# Mutating a nanobody against a Sphingomonas polymer-forming cytoskeletal protein, one step at a time

The target is a polymer-forming cytoskeletal protein from Sphingomonas, possibly just one domain of it. Proteins of this family assemble into filaments in bacteria. The binder is a nanobody. Everything below is computed, not measured: the structures are models, and each effect on binding is inferred from how a structure prediction model rated the interface.

Target sequence: MQVVRGNVEGPITLEADTVLRGNVMGDVTVRPGCRLELRGNVMGDVVLEGNATARIKGNLMGDVVQAR

Starting nanobody: EVQLLESGGGLVQAGDSLRLSCAASGRTDSLYPMGWFRQAPGKEREFVAAIKWIGGTTYYADSVKGRFTISRDNAKNTVYLQMNSLKPEDTAIYYCAALTKEYDVDSGTSLSSVYWGQGTQVTVSS

Modelled complex:
Amino acid sequence: MQVVRGNVEGPITLEADTVLRGNVMGDVTVRPGCRLELRGNVMGDVVLEGNATARIKGNLMGDVVQAR
Amino acid sequence: EVQLLESGGGLVQAGDSLRLSCAASGRTDSLYPMGWFRQAPGKEREFVAAIKWIGGTTYYADSVKGRFTISRDNAKNTVYLQMNSLKPEDTAIYYCAALTKEYDVDSGTSLSSVYWGQGTQVTVSS
């Protein structure tokens, strides 16, 4: 389990189960098998790959999108 | 490219109201959400409010709920932030932000870009 804090100025790809508490100014991609708990703020989309999941408890300005 | 122009900042006293505006120009046909962030001296930039183009859903940071209202004028590609009951803690540079989406033929995926305005100073004195 990792925790992401602070500002990320661009897209990020999450390769582990993550609690996101900071701000991401771009898309957040979640790799297969990983779970995102969004408590912070995401400017772009949350992109789920494979069986990735997300819980949106913070603010998502884009959408949750399933990648193929 | 999208250009964002903020206006409406200033020096006010606690309890006063201000209305910020952010006009988007350029390639605005791919606009997605727009919103406001702020940065006080010595602090990290923090989220304030956002509004989605589709549906018009609004989002607010807990610290501003009930005091700030985000809205938009679709015809003018402009978002507004009505700030009521201002407190000294609201003192910051307020930045407008916008996301765009573009389809990338080479990769077959959507690409997003984030644009920021230059910022407008809001100072709330006690």
């Amino acid at each position: 389990m990792q925790v992401v804090r602070g500002n990320v100025e661009g897209p990020i790809t999450l390769e582990a189960d993550t609690v996101l508490r900071g701000n991401v100014m771009g898309d957040v991609t979640v790799r297969p098998g990983c779970r995102l708990e969004l408590r912070g703020n995401v400017m772009g989309d949350v992109v789920l790959e494979g069986n990735a999941t997300a819980r949106i408890k913070g603010n998502l300005m884009g959408d949750v999108v399933q990648a193929r | 490219e999208v250009q964002l122009l903020e206006s409406g900042g200033g020096l006010v006293q606690a309890g006063d109201s201000l209305r910020l505006s952010c006009a988007a120009s350029g390639r605005t046909d791919s606009l997605y959400p727009m919103g406001w962030f702020r940065q006080a001296p010595g602090k990290e930039r923090e989220f304030v409010a956002a509004i989605k183009w589709i549906g018009g859903t609004t989002y607010y940071a807990d610290s501003v709920k009930g005091r700030f209202t985000i809205s938009r004028d679709n015809a003018k590609n402009t978002v507004y932030l009505q700030m009521n009951s201002l407190k000294p803690e609201d003192t910051a540079i307020y930045y407008c932000a916008a996301l765009t989406k573009e389809y990338d033929v080479d990769s077959g995926t959507s690409l997003s870009s984030v644009y920021w305005g230059q910022g407008t100073q809001v100072t709330v004195s006690s």

Residues are numbered sequentially along each chain as shown, so the nanobody numbers don't follow an antibody numbering scheme.

## The site and the starting interface

The target's site is repetitive. Three methionines, M25, M43 and M61, give it a greasy stripe. Each is followed by a glycine (G26, G44, G62) and then an aspartate (D27, D45, D63), so acidic groups run alongside the stripe. E9 adds another negative charge, and N23, N41 and N59 offer polar surface.

In the starting model, the nanobody's P33 and A50 pack on target M61, L99 on M43, and V114 and W116 on M25. F47 spans N41, N59 and M61, while F37 sits on N23. On the acidic side, K101 forms salt bridges with D27 and D45, K52 with D63, and Y32 hydrogen-bonds to D45 and D63. Y59 hydrogen-bonds to the backbone of L60, and R45 uses its own backbone to hydrogen-bond to N23.

Each step below makes one or two mutations in the best design so far.

## Y32K

Y32 is in CDR1. It hydrogen-bonds to target D45 and D63 and packs against G62. This mutation swaps the aromatic ring for a flexible, positively charged chain.

Status of Y32K: predicted affinity is roughly retained from the best design so far, so the starting design stays in place.

In the model, K32 makes no lasting contact with the target, and the binder's F47 loses its packing on N59. A positive charge should suit the nearby aspartates, but no salt bridge appears. The lost contacts don't explain why the prediction holds steady.

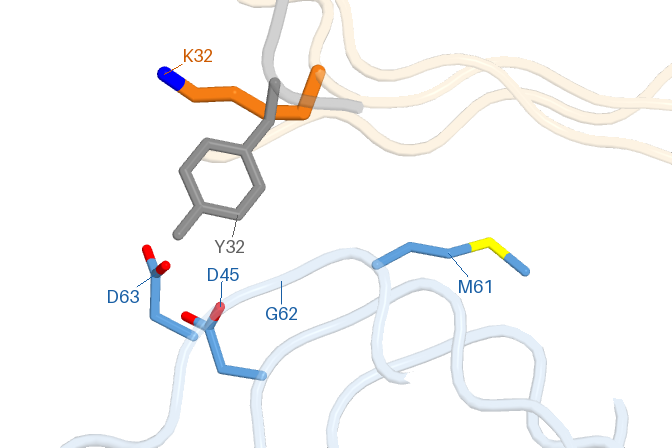
Close-up of Y32K, with the old side chain in gray, the new one in orange and target residues D45, M61, G62 and D63 in blue. Dashes in these pictures mark polar contacts in a single prediction; the description keeps to bonds found in a majority of the models.

## P33E

P33, also in CDR1, packs on target M61. Glutamate is longer and brings a negative charge.

The P33E variant's predicted affinity for the target is about maintained, and the mutation isn't carried forward.

E33 packs on both M43 and M61 and hydrogen-bonds to the backbone of G44 and G62. That is more contact than proline made. One plausible reason it doesn't pay off is that a negative charge sits poorly near so many target aspartates.

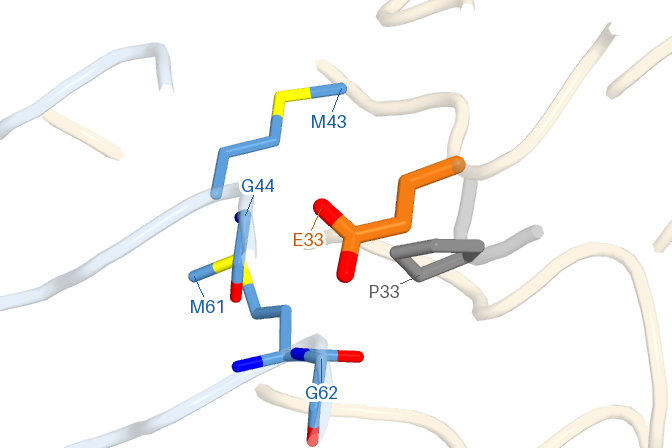
Close-up of P33E with target residues M43, G44, M61 and G62.

## Y32Q

Back to position 32, where the tyrosine still bonds to target D45 and D63 and packs on G62. Glutamine is polar like tyrosine's hydroxyl, but has no ring and no charge.

According to the structural model, Y32Q leaves predicted binding to the target more or less unaffected. The best design so far doesn't change.

Q32 has no steady contact with the target. Elsewhere, the binder's K52 starts packing on M61 while F47 lets go of N59. That small trade may help to balance the loss, though the contacts alone don't settle it.

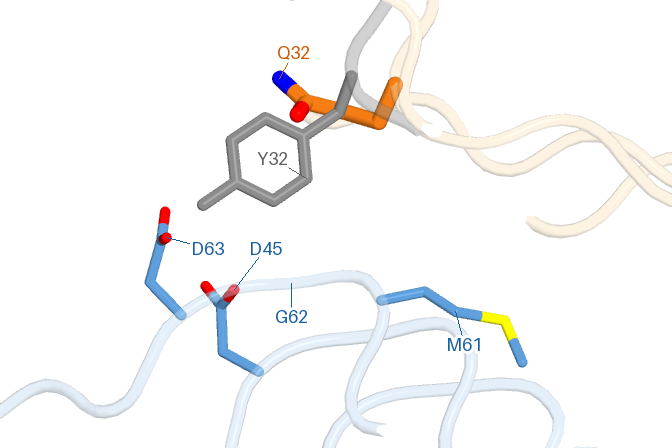
Close-up of Y32Q with target residues D45, M61, G62 and D63.

## P33V

This mutation puts valine where P33 packs on target M61. Both side chains are nonpolar, but valine is branched and has no ring tying it to the backbone.

Predicted affinity for the target after P33V: greatly improved. P33V becomes the best design so far, and later steps build on it.

V33 packs on both M43 and M61. The binder's W116 also gains packing on E9, while F47 loses N59. Glutamate reached the same two methionines without a predicted gain, so the likely difference is that valine covers them with a purely nonpolar, uncharged side chain.

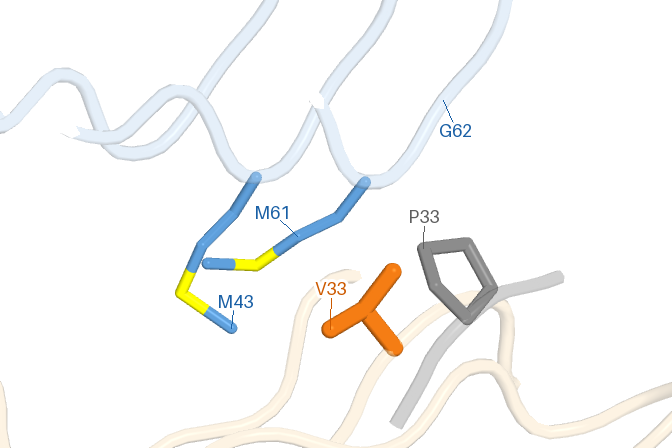
Close-up of P33V with target residues M43, M61 and G62.

## L99Y

L99 is in CDR3 and now packs on target G26 and M43. Tyrosine is larger and aromatic, and its hydroxyl adds polarity.

The L99Y variant is set against the best design so far, and its predicted binding to the target is found to be nearly indistinguishable. Leucine stays.

Y99 hydrogen-bonds to D27 and packs on D27, M43 and G44. The binder's R45 and K101 gain salt bridges with E9 and D63. Against that, Y32 loses its bond to D45 and its packing on G62, and F37 comes off N23. The gains and losses plausibly cancel.

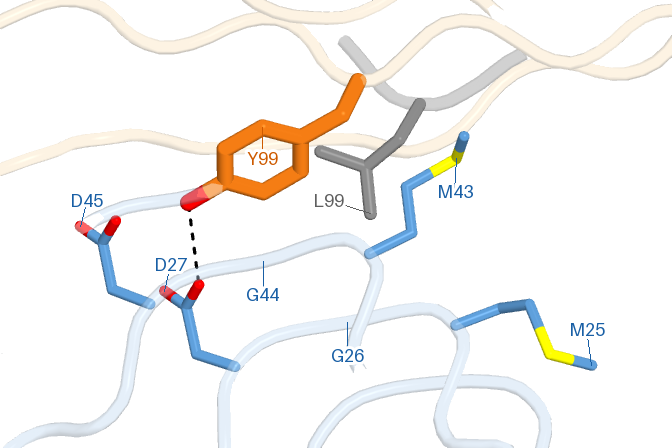
Close-up of L99Y with target residues M25, G26, D27, M43, G44 and D45.

## L99R

Same position, same starting contacts with target G26 and M43, but now a long, positively charged side chain.

The L99R variant is predicted to leave this binder far less able to bind the target, and it is dropped.

On paper the new contacts look good: R99 forms a salt bridge with D27, hydrogen-bonds to the backbone of M43, and packs on M43 and G44. But K101 gives up its own salt bridge with D27 and pairs with D63 instead, and Y32 loses D45. A likely reason is that the new charge competes with K101 for the same acid while replacing a greasy contact.

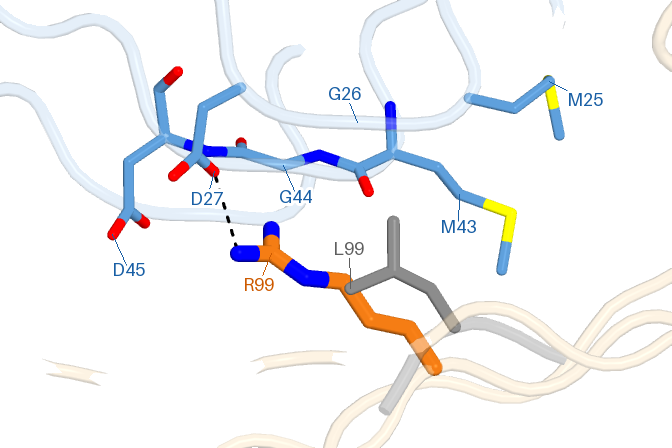
Close-up of L99R with target residues M25, G26, D27, M43, G44 and D45.

## Y32R/L99D

Two mutations come together here. Y32 hydrogen-bonds to target D45 and packs on G62; L99 packs on G26 and M43. The first becomes positive, the second negative.

Status of Y32R/L99D: predicted affinity is sharply diminished versus the best design so far, which stays as it was.

R32 forms salt bridges with D45 and D63, while D99 keeps only M43. The binder's V33 loses M43, K101 loses its salt bridge with D27, and W116 loses a hydrogen bond to E9. An aspartate facing an acidic target is a reasonable suspect, but the pair can't be separated.

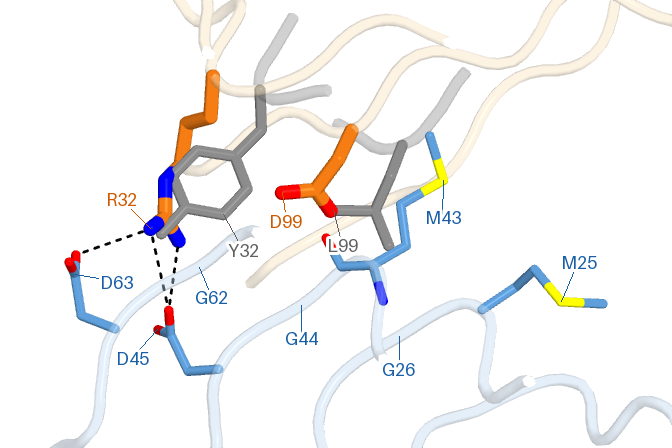
Close-up of Y32R/L99D with target residues M25, G26, M43, G44, D45, G62 and D63.

## S107T

S107 lies in CDR3 and has no steady contact with the target. Threonine adds one methyl group and keeps the hydroxyl.

The S107T variant's affinity for the target is predicted to be about maintained, and the serine is kept.

T107 doesn't touch the target either. A small change away from the interface would be expected to matter little.

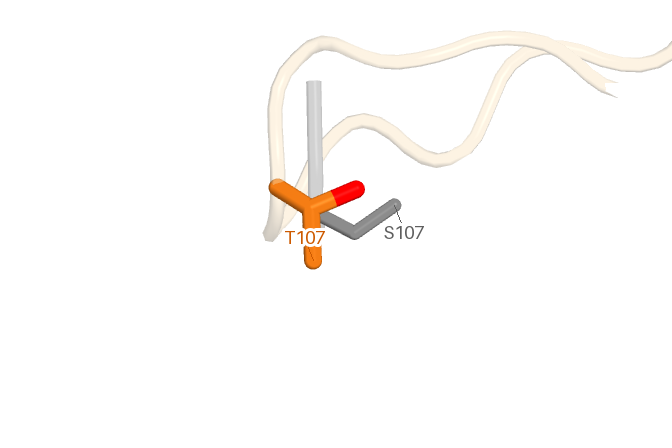
Close-up of S107T, where no target residue is close enough to be drawn.

## Y32S/Y59D

Both mutations remove a tyrosine. Y32 bonds to target D45 and packs on G62; Y59, in CDR2, packs on target N59, L60 and M61.

According to the structural model, Y32S/Y59D strongly decreases predicted binding to the target. Neither mutation is kept.

S32 reaches nothing steadily, and the binder's D59 holds on to N59 and M61 but not L60. F47 also loses M61, and L99 loses M43. Trading two large aromatic side chains for small or charged ones probably costs nonpolar contact, though the step can't say which loss matters more.

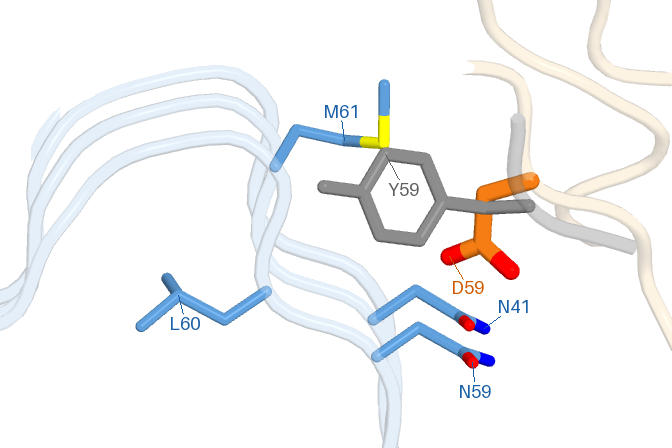
Close-up of the Y59D part of this step, with target residues N41, N59, L60 and M61.

## Y32R/V114Q

Y32 again starts from its bond to target D45 and its packing on G62. V114, in CDR3, packs on M25. The replacements are a positive arginine and a polar glutamine.

Predicted affinity for the target after Y32R/V114Q: reduced. The best design so far remains P33V.

This time R32 finds no steady contact, and Q114 still packs on M25. The binder's K52 loses its salt bridge with D63, and W116 loses its hydrogen bond to E9. Polar glutamine may suit a methionine less well than valine does, but Y32R could equally be responsible.

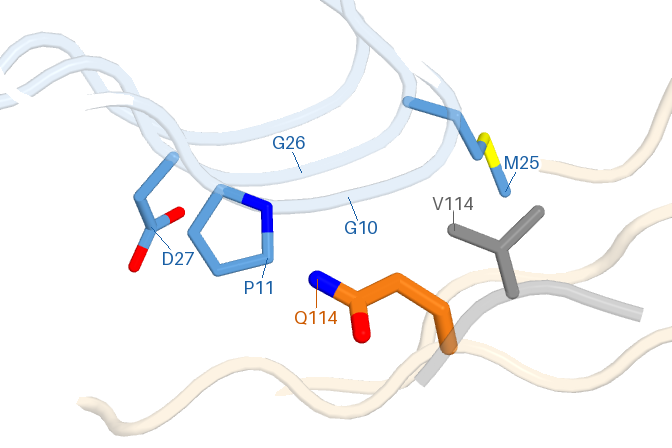
Close-up of the V114Q part of this step, with target residues G10, P11, M25, G26 and D27.

## Y32K, now alongside V33

This is the same mutation as in the first step, now made in the design carrying P33V. Y32 hydrogen-bonds to target D45 and packs on G62.

The Y32K variant is set against the best design so far, and its predicted binding to the target is found to be inferior. Tyrosine stays.

K32 again makes no steady contact, and W116 loses its packing on E9, although the binder's S112 gains a hydrogen bond to D27. Losing the tyrosine's contacts is the likely cost. Since the same swap looked neutral in the starting design, the effect seems to depend on the surrounding interface.

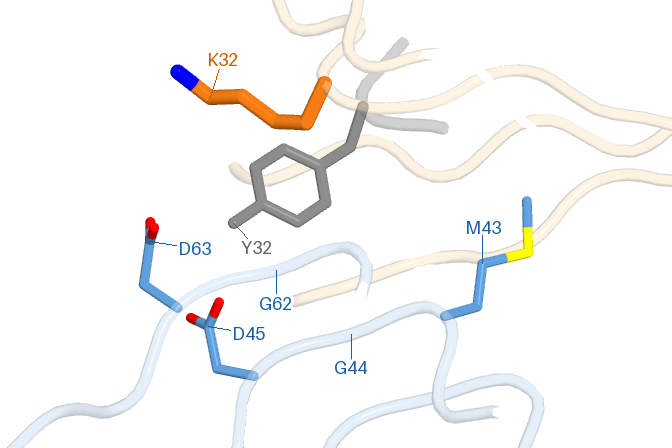
Close-up of Y32K in the design carrying P33V, with target residues M43, G44, D45, G62 and D63.

## K52R

K52, in CDR2, forms a salt bridge with target D63. Arginine keeps the positive charge on a larger head group that can form more hydrogen bonds.

The K52R variant is predicted to leave this binder better able to bind the target. It joins P33V in the best design so far.

R52 keeps the salt bridge with D63, and also packs on G62 and hydrogen-bonds to its backbone. The likely benefit is that the charge pairing survives while the bigger side chain adds contacts next to it.

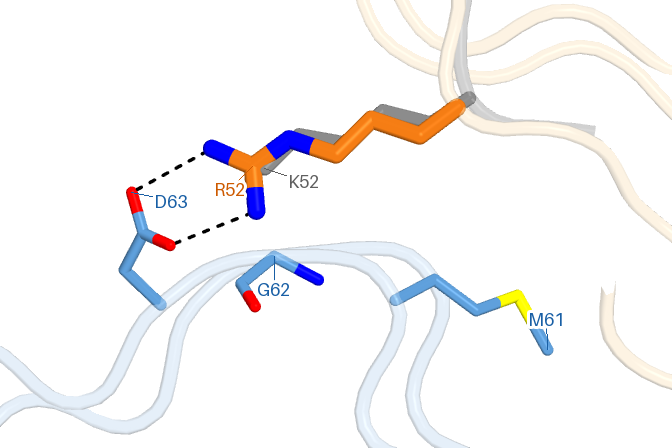
Close-up of K52R with target residues M61, G62 and D63.

## A97T/G108Y

Both positions are in CDR3. A97 sits at the edge of contact with target M43, and G108 has no steady contact at all. Both mutations add bulk.

Status of A97T/G108Y: predicted affinity is improved over the best design so far, and both mutations are carried forward.

T97 now packs on M43, while Y108 still doesn't touch the target. The contacts point towards threonine's extra size filling space beside the methionine. Even so, the two were never tried apart, so a contribution from Y108 can't be excluded.

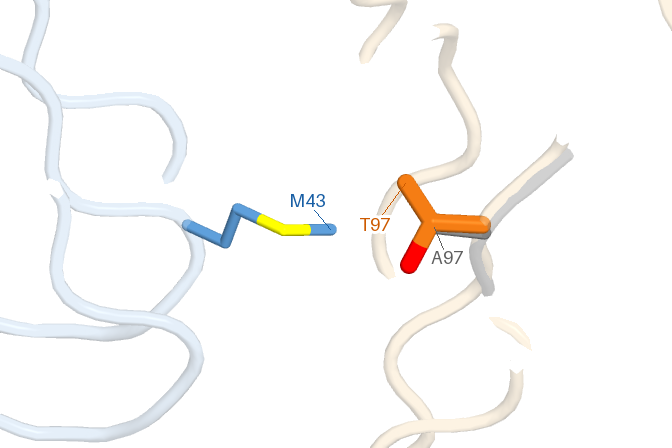
Close-up of the A97T part of this step, with target residue M43.

## L99Y/S110T

L99 packs on target M43, and S110, also in CDR3, only just comes near D27. Tyrosine brings a ring and a hydroxyl, threonine an extra methyl.

The L99Y/S110T variant's affinity for the target is predicted to decrease, so neither mutation is adopted.

Y99 hydrogen-bonds to D27 and packs on D27, M43 and G44, while T110 makes no steady contact. W116 loses both its hydrogen bond to E9 and its packing there. That loss may outweigh what tyrosine gains, but this pair doesn't show which mutation is behind it.

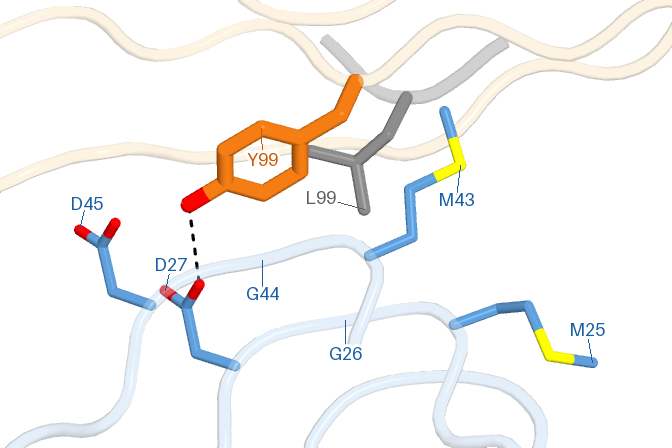
Close-up of the L99Y part of this step, with target residues M25, G26, D27, M43, G44 and D45.

## L99P

L99 still packs on target M43. Proline is also nonpolar, but smaller and rigid.

According to the structural model, L99P greatly decreases predicted binding to the target. Leucine stays.

P99 packs on both M25 and M43, and the binder's F37 gains M43. The only listed loss is K101's packing on D45. These contacts don't explain so large a predicted drop.

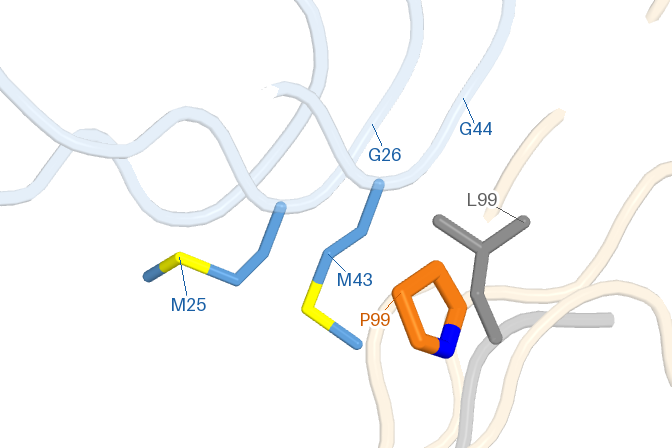
Close-up of L99P with target residues M25, G26, M43 and G44.

## L99Y on its own again

Here tyrosine replaces L99, which packs on target M43, with no second mutation.

Predicted affinity for the target after L99Y: reduced. The best design so far is unchanged.

Y99 hydrogen-bonds to D27 and packs on M43 and G44. So the swap is unfavorable here even without S110T. Leucine's fully nonpolar side chain probably suits the methionine better, although L99Y was about neutral before K52R and A97T/G108Y were in place.

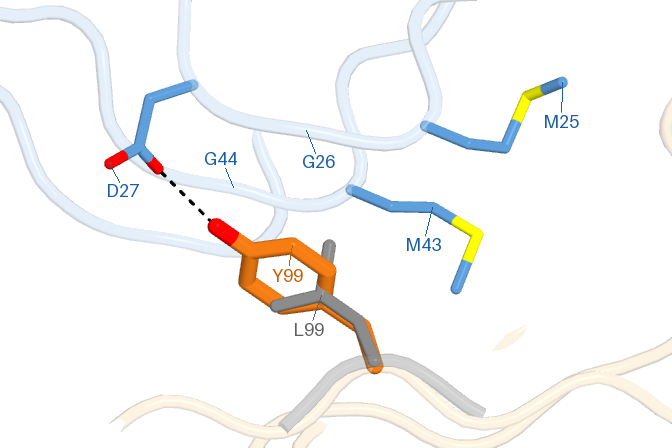
Close-up of L99Y made alone, with target residues M25, G26, D27, M43 and G44.

## L99Y/S107T

L99 packs on target M43; S107 touches nothing on the target. Both replacements have been seen before, but not together.

The L99Y/S107T variant is set against the best design so far, and its predicted binding to the target is found to be inferior. Neither mutation is kept.

Y99 again bonds to D27 and packs on D27, M43 and G44, and T107 makes no steady contact. Y32 shifts from D45 to D63, and R52 loses its packing on G62. The result fits L99Y alone, so S107T offers no evident rescue.

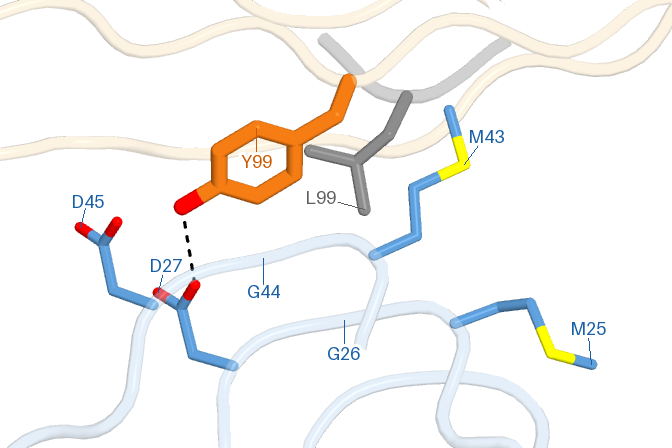
Close-up of the L99Y part of this step, with target residues M25, G26, D27, M43, G44 and D45.

## The design that comes out on top

The overall best carries P33V, K52R, A97T and G108Y, and its predicted binding is far better than that of the starting nanobody.

Final nanobody: EVQLLESGGGLVQAGDSLRLSCAASGRTDSLYVMGWFRQAPGKEREFVAAIRWIGGTTYYADSVKGRFTISRDNAKNTVYLQMNSLKPEDTAIYYCTALTKEYDVDSYTSLSSVYWGQGTQVTVSS

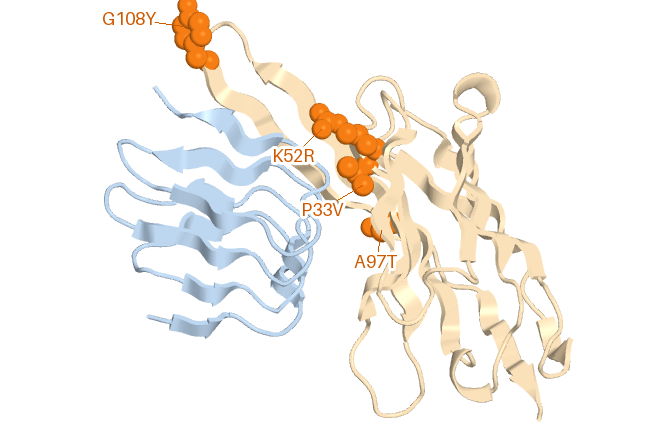
The whole final complex, with the target in pale blue, the nanobody in pale orange and the side chains that differ from the start as orange spheres.

## What this target wants from a binder

The predictions favor nonpolar side chains over the methionine stripe. Position 33 is the clearest case: valine covers M43 and M61 and does much better than proline or glutamate. At 99, leucine on M43 is the safest choice. Arginine and proline look much worse, and tyrosine goes from neutral to unfavorable as the design changes. Threonine at 97 may add useful cover on M43, though it was only tested together with G108Y. Valine at 114 suits M25, but its one replacement came paired with Y32R.

Along the acidic side, the predictions favor positive charge where it can pair cleanly. Arginine at 52 holds D63 and G62 better than lysine does. K101, which pairs with D27 and D45, was never mutated, but its partners are worth leaving free: L99R took over D27 and lost ground. A positive charge isn't enough by itself, since Y32K made no salt bridge. Tyrosine at 32 looks replaceable in the starting design but worth keeping once V33 is present.

What to avoid is negative charge facing these aspartates. P33E gained nothing, and L99D and Y59D both appeared in much weaker variants, though each had a partner mutation. Finally, more contacts don't guarantee a better prediction: L99R and L99Y both gained polar contacts without improving the design.